# Design review: a minibinder for the L1 RRM domain-containing protein

The target is the L1 transposable element RRM domain-containing protein from Percomorphaceae.

Target sequence: MASREALYPEGRRRWKPQPKASKQRSKVSETSNASTANMKTSPRRHEANTEEGPTGDVAKELARLSALILEKAESQDKKLEEIRVSTTATESKLADIANRIGEVESRLCFLEDAHRVQESNPSASKAEVETLRQKMDDFENRERRNNLRFMGFHEGCEEDNAVKFLEEIIPKIFNINFPKGLEIERAHRLGSRPGRGEGSQAPRPRPIIAKFLRFQDRDHIAEAARKMGSITWEQRRVMVFADYSKLLSDRRMRFRECKKLLHEKNIRFSLNYPAVLMVKAPQGSRRFEDHKEALAFITSLD

Starting binder: MSEYMKDLMDILYEIMSIFDETTDPEMKRLIDQILNLLYKMMNFEATDEDIERAIELVKELGARRMEVAIEEAS

Predicted starting complex, target first:
């Protein structure tokens, strides 16, 4: 048996070294952030004697030029500070994103370890509850199985008819021919209408959820999206996701190790609804509902 | 939706927002690679190398953003 489960959270480490190829190029490039604003003052301030009096037209013109120079220097300093603040904020946000990617991976590893421990020690009472929970989940997912969620379509691009919009666009962006035409039963934006676009995450377009009439069309689109990754529409990126329950999503997650190994071995596969791995091995297709059996088979392949 | 999927979707939206805001071609290419790797993570298909590369690309994006900001100031 594996050791007791690792405590959740600091496990950001089970998985990963940091990049070490630091050619430590610490010769800090002195970009020309140097401001020239530090000179400027009348020569008399540091000079014991002055050779010319500051009166008359020359003194007035020097004062005017000095004021102009200081004004320009202050304007440049403000601009540089605004750039520094904006750049620092963006860099901090991106560093946070990098850390969050690592944290997500650590949580996945923790969940995989927890599942492994749980599977080795079931109880009868727990089995009955789990059976009922799975039956309820099957019912819930039947209502969702024809759904897809589309992320990235900017607000308003569908105007007043998301069904018509998607029926026209999907065949084009995925390059799919639907012989009987693509039919969408209903489609709409999820969630509250965004505020002025200044809210906490404005202007994040709301996902569009669509219920496809035919499961085969929904499945065809989902598989195409999986292979293509992000898709371009009007110079924006659009991504497509299934609408699974949490429990079904967890069942599908259990195949992650299998998929990683299949990718490493360059073997084609698909994960069919609800959670059935199809492996296109050279000897023929194999079907697995149990991730442990699938992993053993994949490990045995050349 | 599970907590890790919610976090990944939030990260995805943040990266997509940067794509929409920039006109720099190099930033757009970096973001495309990041988005594709995030999609692999959301499909539970990312390898350890994919995840490490995604993290590295996000850091490169930050460095490129700083370079663009400096160029615009000059």
């Amino acid at each position: 048996m594996a050791s007791r489960e690792a405590l959740y959270p600091e496990g950001r480490r089970r998985w990963k070294p940091q990049p070490k190829a630091s050619k430590q190029r610490s010769k800090v490039s002195e970009t020309s952030n140097a401001s020239t604003a530090n000179m400027k003052t009348s020569p008399r301030r540091h000079e014991a004697n002055t050779e010319e009096g500051p009166t008359g037209d020359v003194a007035k013109e020097l004062a005017r030029l000095s004021a102009l120079i200081l004004e320009k220097a202050e304007s440049q300093d403000k601009k540089l500070e605004e750039i520094r603040v904006s750049t620092t904020a963006t860099e901090s946000k991106l560093a946070d994103i990098a850390n969050r990617i690592g944290e997500v991976e650590s949580r996945l590893c923790f969940l995989e370890d927890a599942h492994r421990v749980q599977e080795s020690n079931p109880s009868a009472s727990k089995a009955e509850v789990e059976t009922l929970r799975q039956k309820m989940d099957d019912f819930e997912n039947r209502e969702r199985r024809n759904n897809l969620r589309f992320m990235g379509f900017h607000e308003g691009c569908e105007e007043d008819n998301a069904v018509k919009f998607l029926e026209e666009i999907i065949p084009k962006i995925f390059n799919i021919n639907f012989p009987k035409g693509l039919e969408i039963e209903r489609a709409h934006r999820l969630g509250s209408r965004p505020g002025r676009g200044e809210g906490s995450q404005a202007p994040r377009p709301r996902p569009i959820i669509a219920k496809f009439l035919r499961f085969q069309d929904r499945d065809h689109i989902a598989e195409a999206a999986r292979k293509m990754g992000s898709i371009t529409w009007e110079q924006r990126r659009v991504m497509v996701f299934a609408d699974y329950s949490k429990l079904l999503s967890d069942r599908r997650m259990r195949f992650r190790e299998c998929k990683k190994l299949l990718h490493e071995k360059n073997i084609r596969f698909s994960l069919n609804y609800p959670a059935v791995l199809m492996v296109k091995a050279p000897q023929g297709s194999r079907r697995f509902e149990d991730h442990k059996e699938a992993l053993a088979f994949i490990t045995s392949l050349d | 939706m599970s907590e890790y999927m919610k976090d990944l979707m939030d990260i995805l939206y943040e990266i997509m927002s940067i794509f929409d805001e920039t006109t720099d071609p190099e930033m757009k290419r970096l973001i495309d690679q990041i988005l594709n790797l995030l999609y692999k993570m959301m499909n539970f298909e990312a390898t350890d190398e994919d995840i490490e590369r995604a993290i590295e690309l996000v850091k490169e994006l930050g460095a490129r953003r700083m370079e663009v900001a400096i160029e615009e100031a000059s």

Every structure and outcome here is a computational prediction, with no lab measurement behind it.

## Y39M

Y39M is predicted to underperform the starting design. In the binder's second helix, Tyr39 lies against target Ala225, Arg226, Gly229, Met239 and Phe241 and hydrogen-bonds to the backbone of Val240. Methionine keeps only Met239 and Phe241. Its side chain cannot donate that hydrogen bond, which may explain the loss.

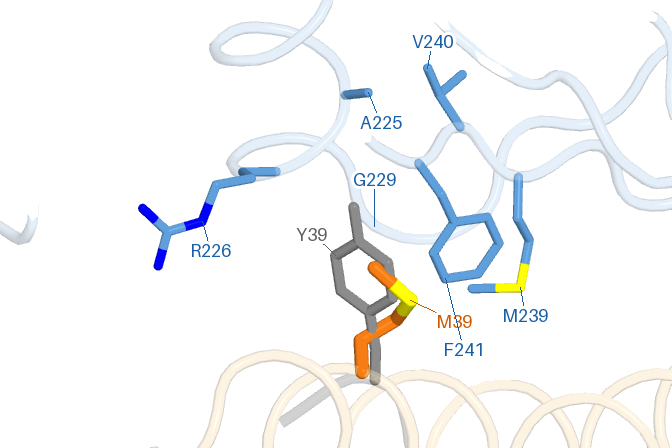
Y39M beside target Met239, Val240 and Phe241, with the old side chain gray, the new one orange and target residues blue. Only one of the repeated predictions is pictured each time, with dashes for its possible hydrogen bonds; the discussion ignores those that don't recur across predictions.

## E45D

The predicted outcome of E45D is an improvement. Glu45, in the loop after the binder's second helix, forms a salt bridge with target Arg226 and touches Lys259. The shorter aspartate pairs with both. Nearby, binder Phe44 gains a backbone hydrogen bond to target Lys259, and binder Thr47 meets target His263, suggesting a better-seated loop. This candidate becomes the current lead.

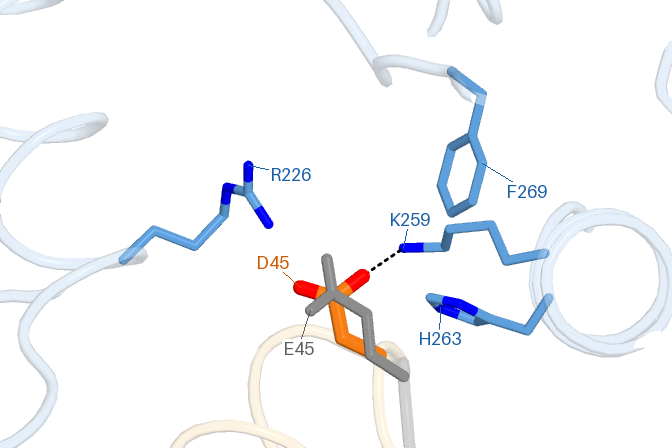
E45D with target Arg226, Lys259 and His263.

## V58I

V58I weakens predicted affinity. Val58, in the binder's third helix, nestles among target Leu94, Ile97 and Ala98. Isoleucine meets Thr90 instead as the binder shifts, and binder Tyr4 leaves target Leu108 and Leu111. This hydrophobic patch may lack room for even one more carbon.

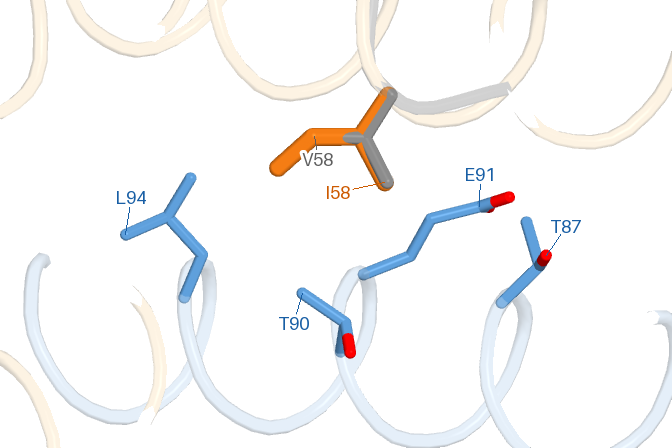
V58I near target Thr90 and Leu94, with the old binder laid onto the new pose.

## F19W

F19W falls short of the current lead in the prediction. Phe19, in the binder's first helix, rests on target Arg237. The larger tryptophan also reaches Thr232, Gln235 and Arg236, but the binder moves, and its Glu14 and Tyr39 lose contacts. The local gain seems to cost fit elsewhere.

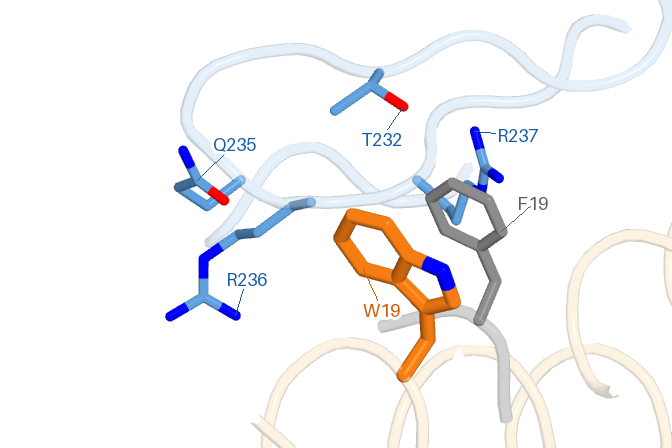
F19W with target Thr232, Gln235, Arg236 and Arg237.

## V58N

For V58N, the computed outcome is a loss. Binder residue 58 gives up target Leu94, Ile97 and Ala98 to touch Thr90 and hydrogen-bond to the backbone of Thr87, and the pose changes again. A polar amide probably suits valine's greasy site poorly.

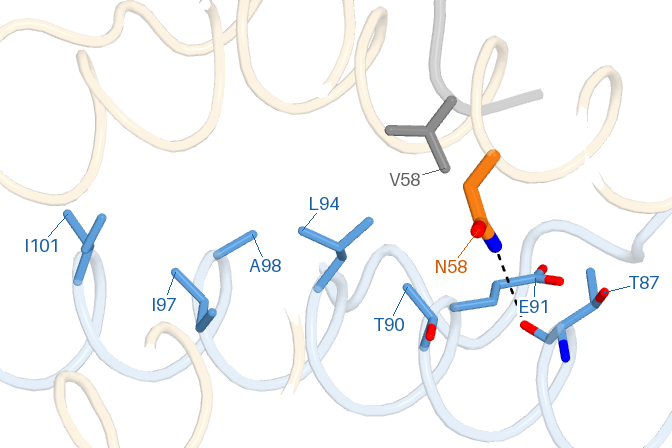
V58N with target Thr87, Thr90, Leu94, Ile97 and Ala98.

## D32Q

D32Q greatly weakens predicted affinity. Asp32, in the binder's second helix, forms a salt bridge with target Arg237. Neutral glutamine still touches the arginine but offers no opposing charge, the likely cause of the drop. Binder Glu52 and Ile55 also lose contact with target Trp15.

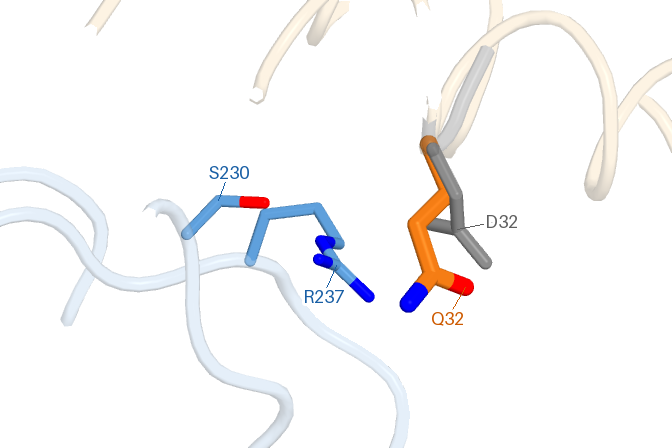
D32Q beside target Ser230 and Arg237.

## F19D

F19D is predicted to trail the current lead. Aspartate keeps binder Phe19's contact with target Arg237 and adds a salt bridge to it. However, the binder's second helix loses contacts with target Gly229 and Ser230. The new charge pair apparently cannot make up for those and for the missing ring.

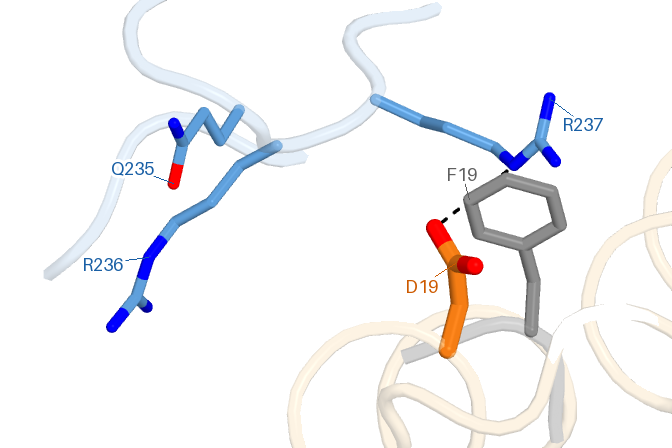
F19D with target Gln235, Arg236 and Arg237.

## L35M

The modelled result of L35M is poorer engagement. Leu35, in the binder's second helix, sits against target Ser230, Arg237 and Met239. Methionine loses Ser230, and the binder repositions, bringing its Asp7 near the like-charged target Asp96. Branched leucine may hold the alignment better than a flexible chain.

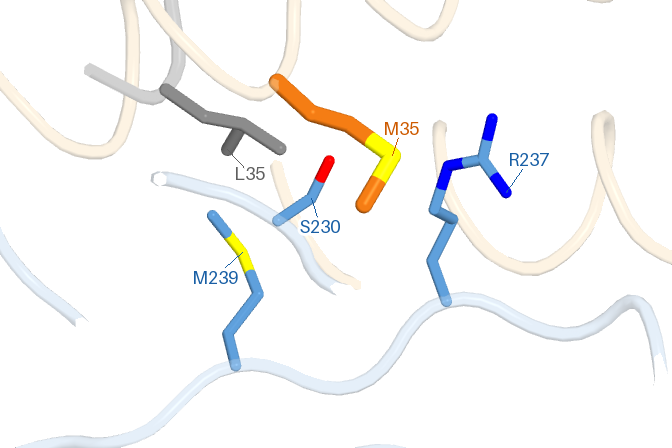
L35M among target Ser230, Arg237 and Met239.

## Y4P

Y4P leaves predicted affinity about as it is. Tyr4, early in the binder's first helix, touches target Leu108 and Leu111 and hydrogen-bonds to Asp250. Proline loses that bond but keeps both leucines and adds Val104 and Arg107. Proline is often tolerated in a helix's first turn, which may help here. The current lead keeps tyrosine.

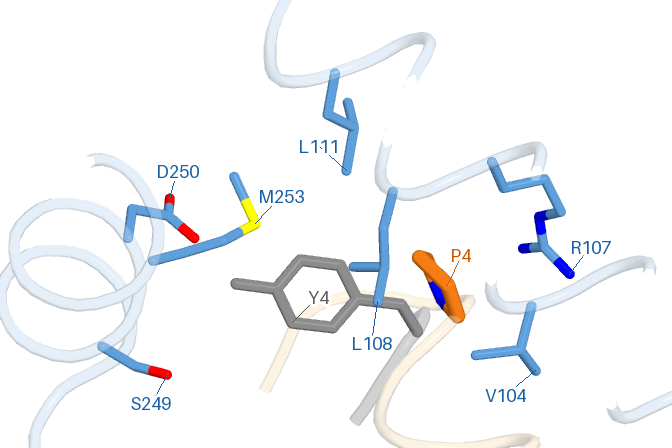
Y4P with target Val104, Arg107, Leu108, Leu111 and Asp250.

## D7S

D7S underperforms the current lead in the prediction. At this position in the binder's first helix, both side chains only graze target Arg100 and Val104, so local contacts do not explain the result. Farther away, binder Phe44 loses its backbone hydrogen bond to target Lys259.

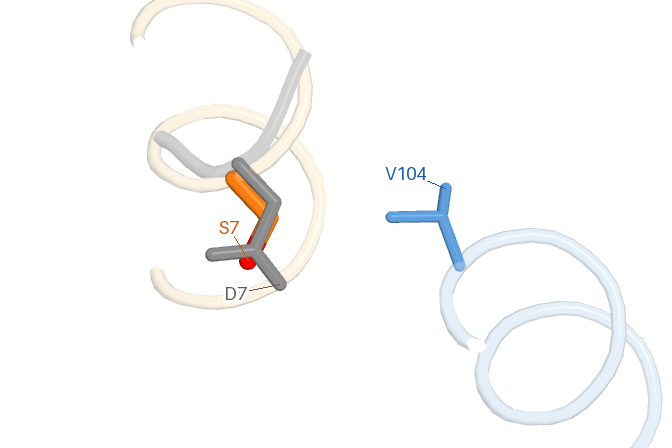
D7S near target Val104.

## V58W

The predicted outcome of V58W is a large loss. Of binder Val58's partners, tryptophan keeps only target Leu94, turning to Thr87 and Thr90 and bonding to the Thr87 backbone as the binder is displaced. Together with isoleucine and asparagine, it suggests that this site needs a small, nonpolar side chain.

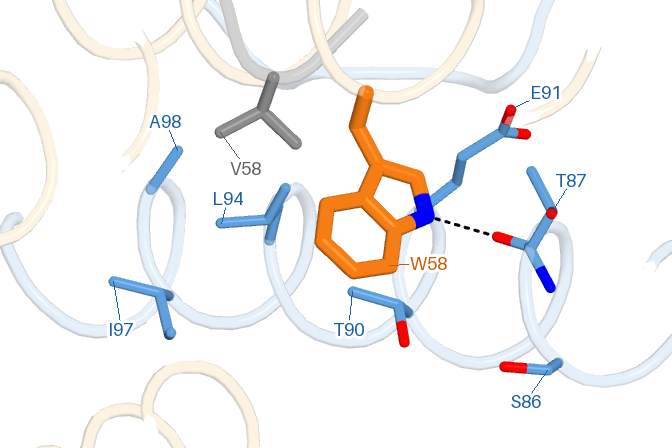
V58W with target Thr87, Thr90, Leu94, Ile97 and Ala98.

## I11V

I11V lowers expected affinity. Ile11, in the binder's first helix, lies against target Arg100 and Ile101. Valine instead meets Thr90, Lys93 and Leu94, and binder Glu14 loses its salt bridge to target Arg100. Isoleucine's extra reach may keep the two helices in register.

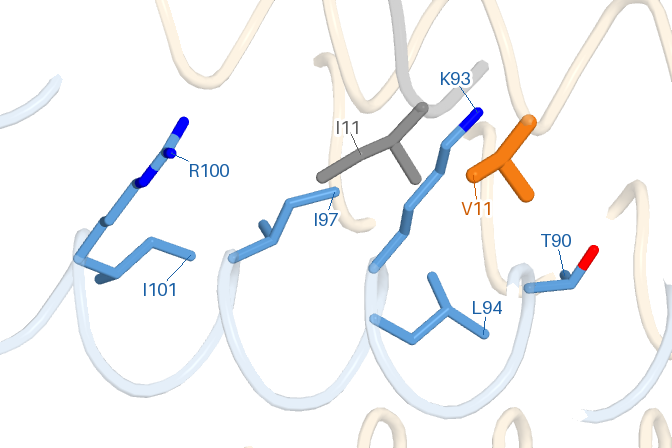
I11V with target Thr90, Lys93, Leu94, Arg100 and Ile101.

## L12R

L12R is predicted to fall far below the current lead. Leu12, in the binder's first helix, fits against target Met151, Met239 and Phe241. With arginine, the binder cannot be placed reliably, so its new contacts are unknown. Burying a charge in this nonpolar patch is the probable obstacle.

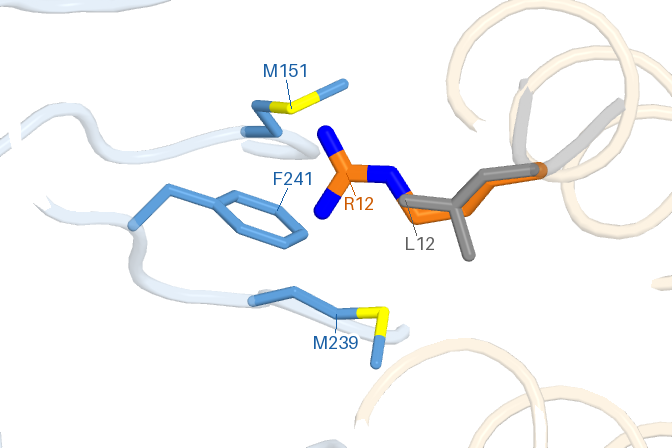
L12R laid onto the earlier design's pose, beside target Met151, Met239 and Phe241.

## Y39M on the E45D background

With E45D in place, the computed outcome of Y39M is again a loss. Binder Met39 retains target Met239 and Phe241 but gives up tyrosine's contacts with Ala225, Arg226, Gly229 and Val240, including the backbone hydrogen bond. The altered loop does not rescue this replacement.

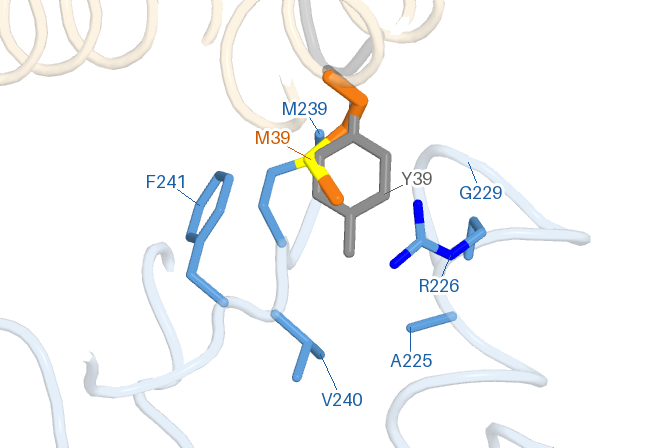
Y39M with target Ala225, Arg226, Gly229, Met239, Val240 and Phe241.

## Y39Q

Y39Q improves predicted affinity. Like methionine, binder Gln39 touches target Met239 and Phe241 without reaching Ala225, Arg226 or Gly229, but its amide preserves the hydrogen bond to the Val240 backbone. That bond thus appears to matter more than the aromatic ring.

Elsewhere, binder Phe19 gains target Thr232 and binder Asp20 bonds to the target's Arg237 backbone, while binder Leu35 and Asn36 release target Ser230. These adjustments may contribute to the advantage over tyrosine. Y39Q joins E45D in the current lead.

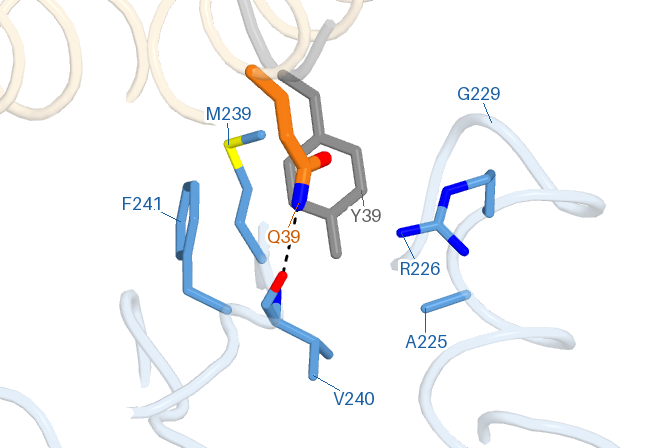
Y39Q beside target Met239, Val240 and Phe241.

## M16A

M16A underperforms the current lead by a wide predicted margin. Met16, in the binder's first helix, spans target Met151, Arg237, Val238 and Met239. Alanine scarcely reaches Met239, the binder shifts, and its Asp20 loses the bond to the target's Arg237 backbone. Removing the long side chain probably leaves a gap in the interface.

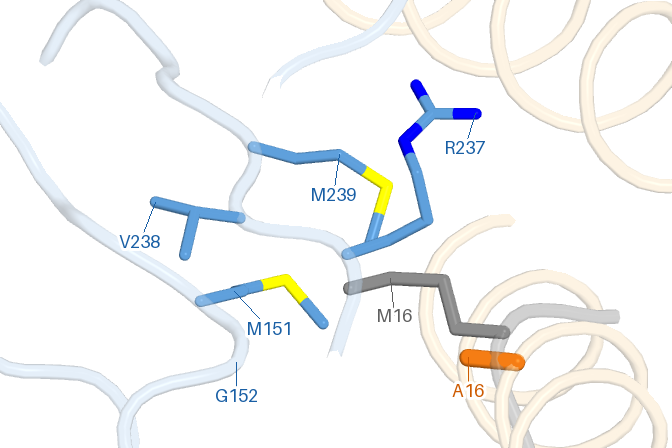
M16A with target Met151, Arg237, Val238 and Met239.

## Final design: Y39Q/E45D

The best design carries Y39Q/E45D and is predicted to engage the target far better than the starting binder, with a confidently modelled interface.

Final sequence: MSEYMKDLMDILYEIMSIFDETTDPEMKRLIDQILNLLQKMMNFDATDEDIERAIELVKELGARRMEVAIEEAS

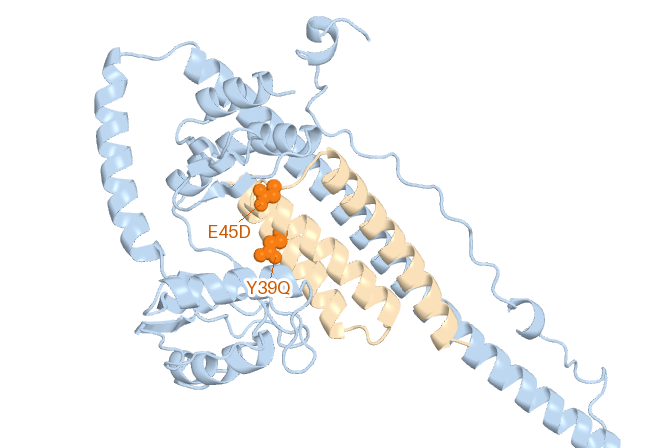
The final complex, with the target pale blue, the binder pale orange and the Y39Q/E45D side chains as orange spheres.

## What this target wants from a binder

The predictions favor closely sized hydrophobic side chains on two surfaces. Binder Leu12, Met16 and Leu35 cover the patch around target Met151, Met239 and Phe241, while binder Ile11 and Val58 fit the target helix from Leu94 to Ile101.

Around these, they favor specific polar partners: glutamine at binder position 39 to bond with the target's Val240 backbone, an acid at binder position 32 for target Arg237, and aspartate at binder position 45 for target Lys259. Phenylalanine fares best of the residues tried at binder position 19, and position 4 accepts tyrosine or proline.

The predictions argue most strongly against giving the binder arginine at 12, a truncated side chain at 16, a neutral amide at 32 or a bulky ring at 58. Even conservative replacements at 11, 35 and 58 fare worse, and no candidate that shifts the binder's overall pose is favored, whatever new contacts it makes.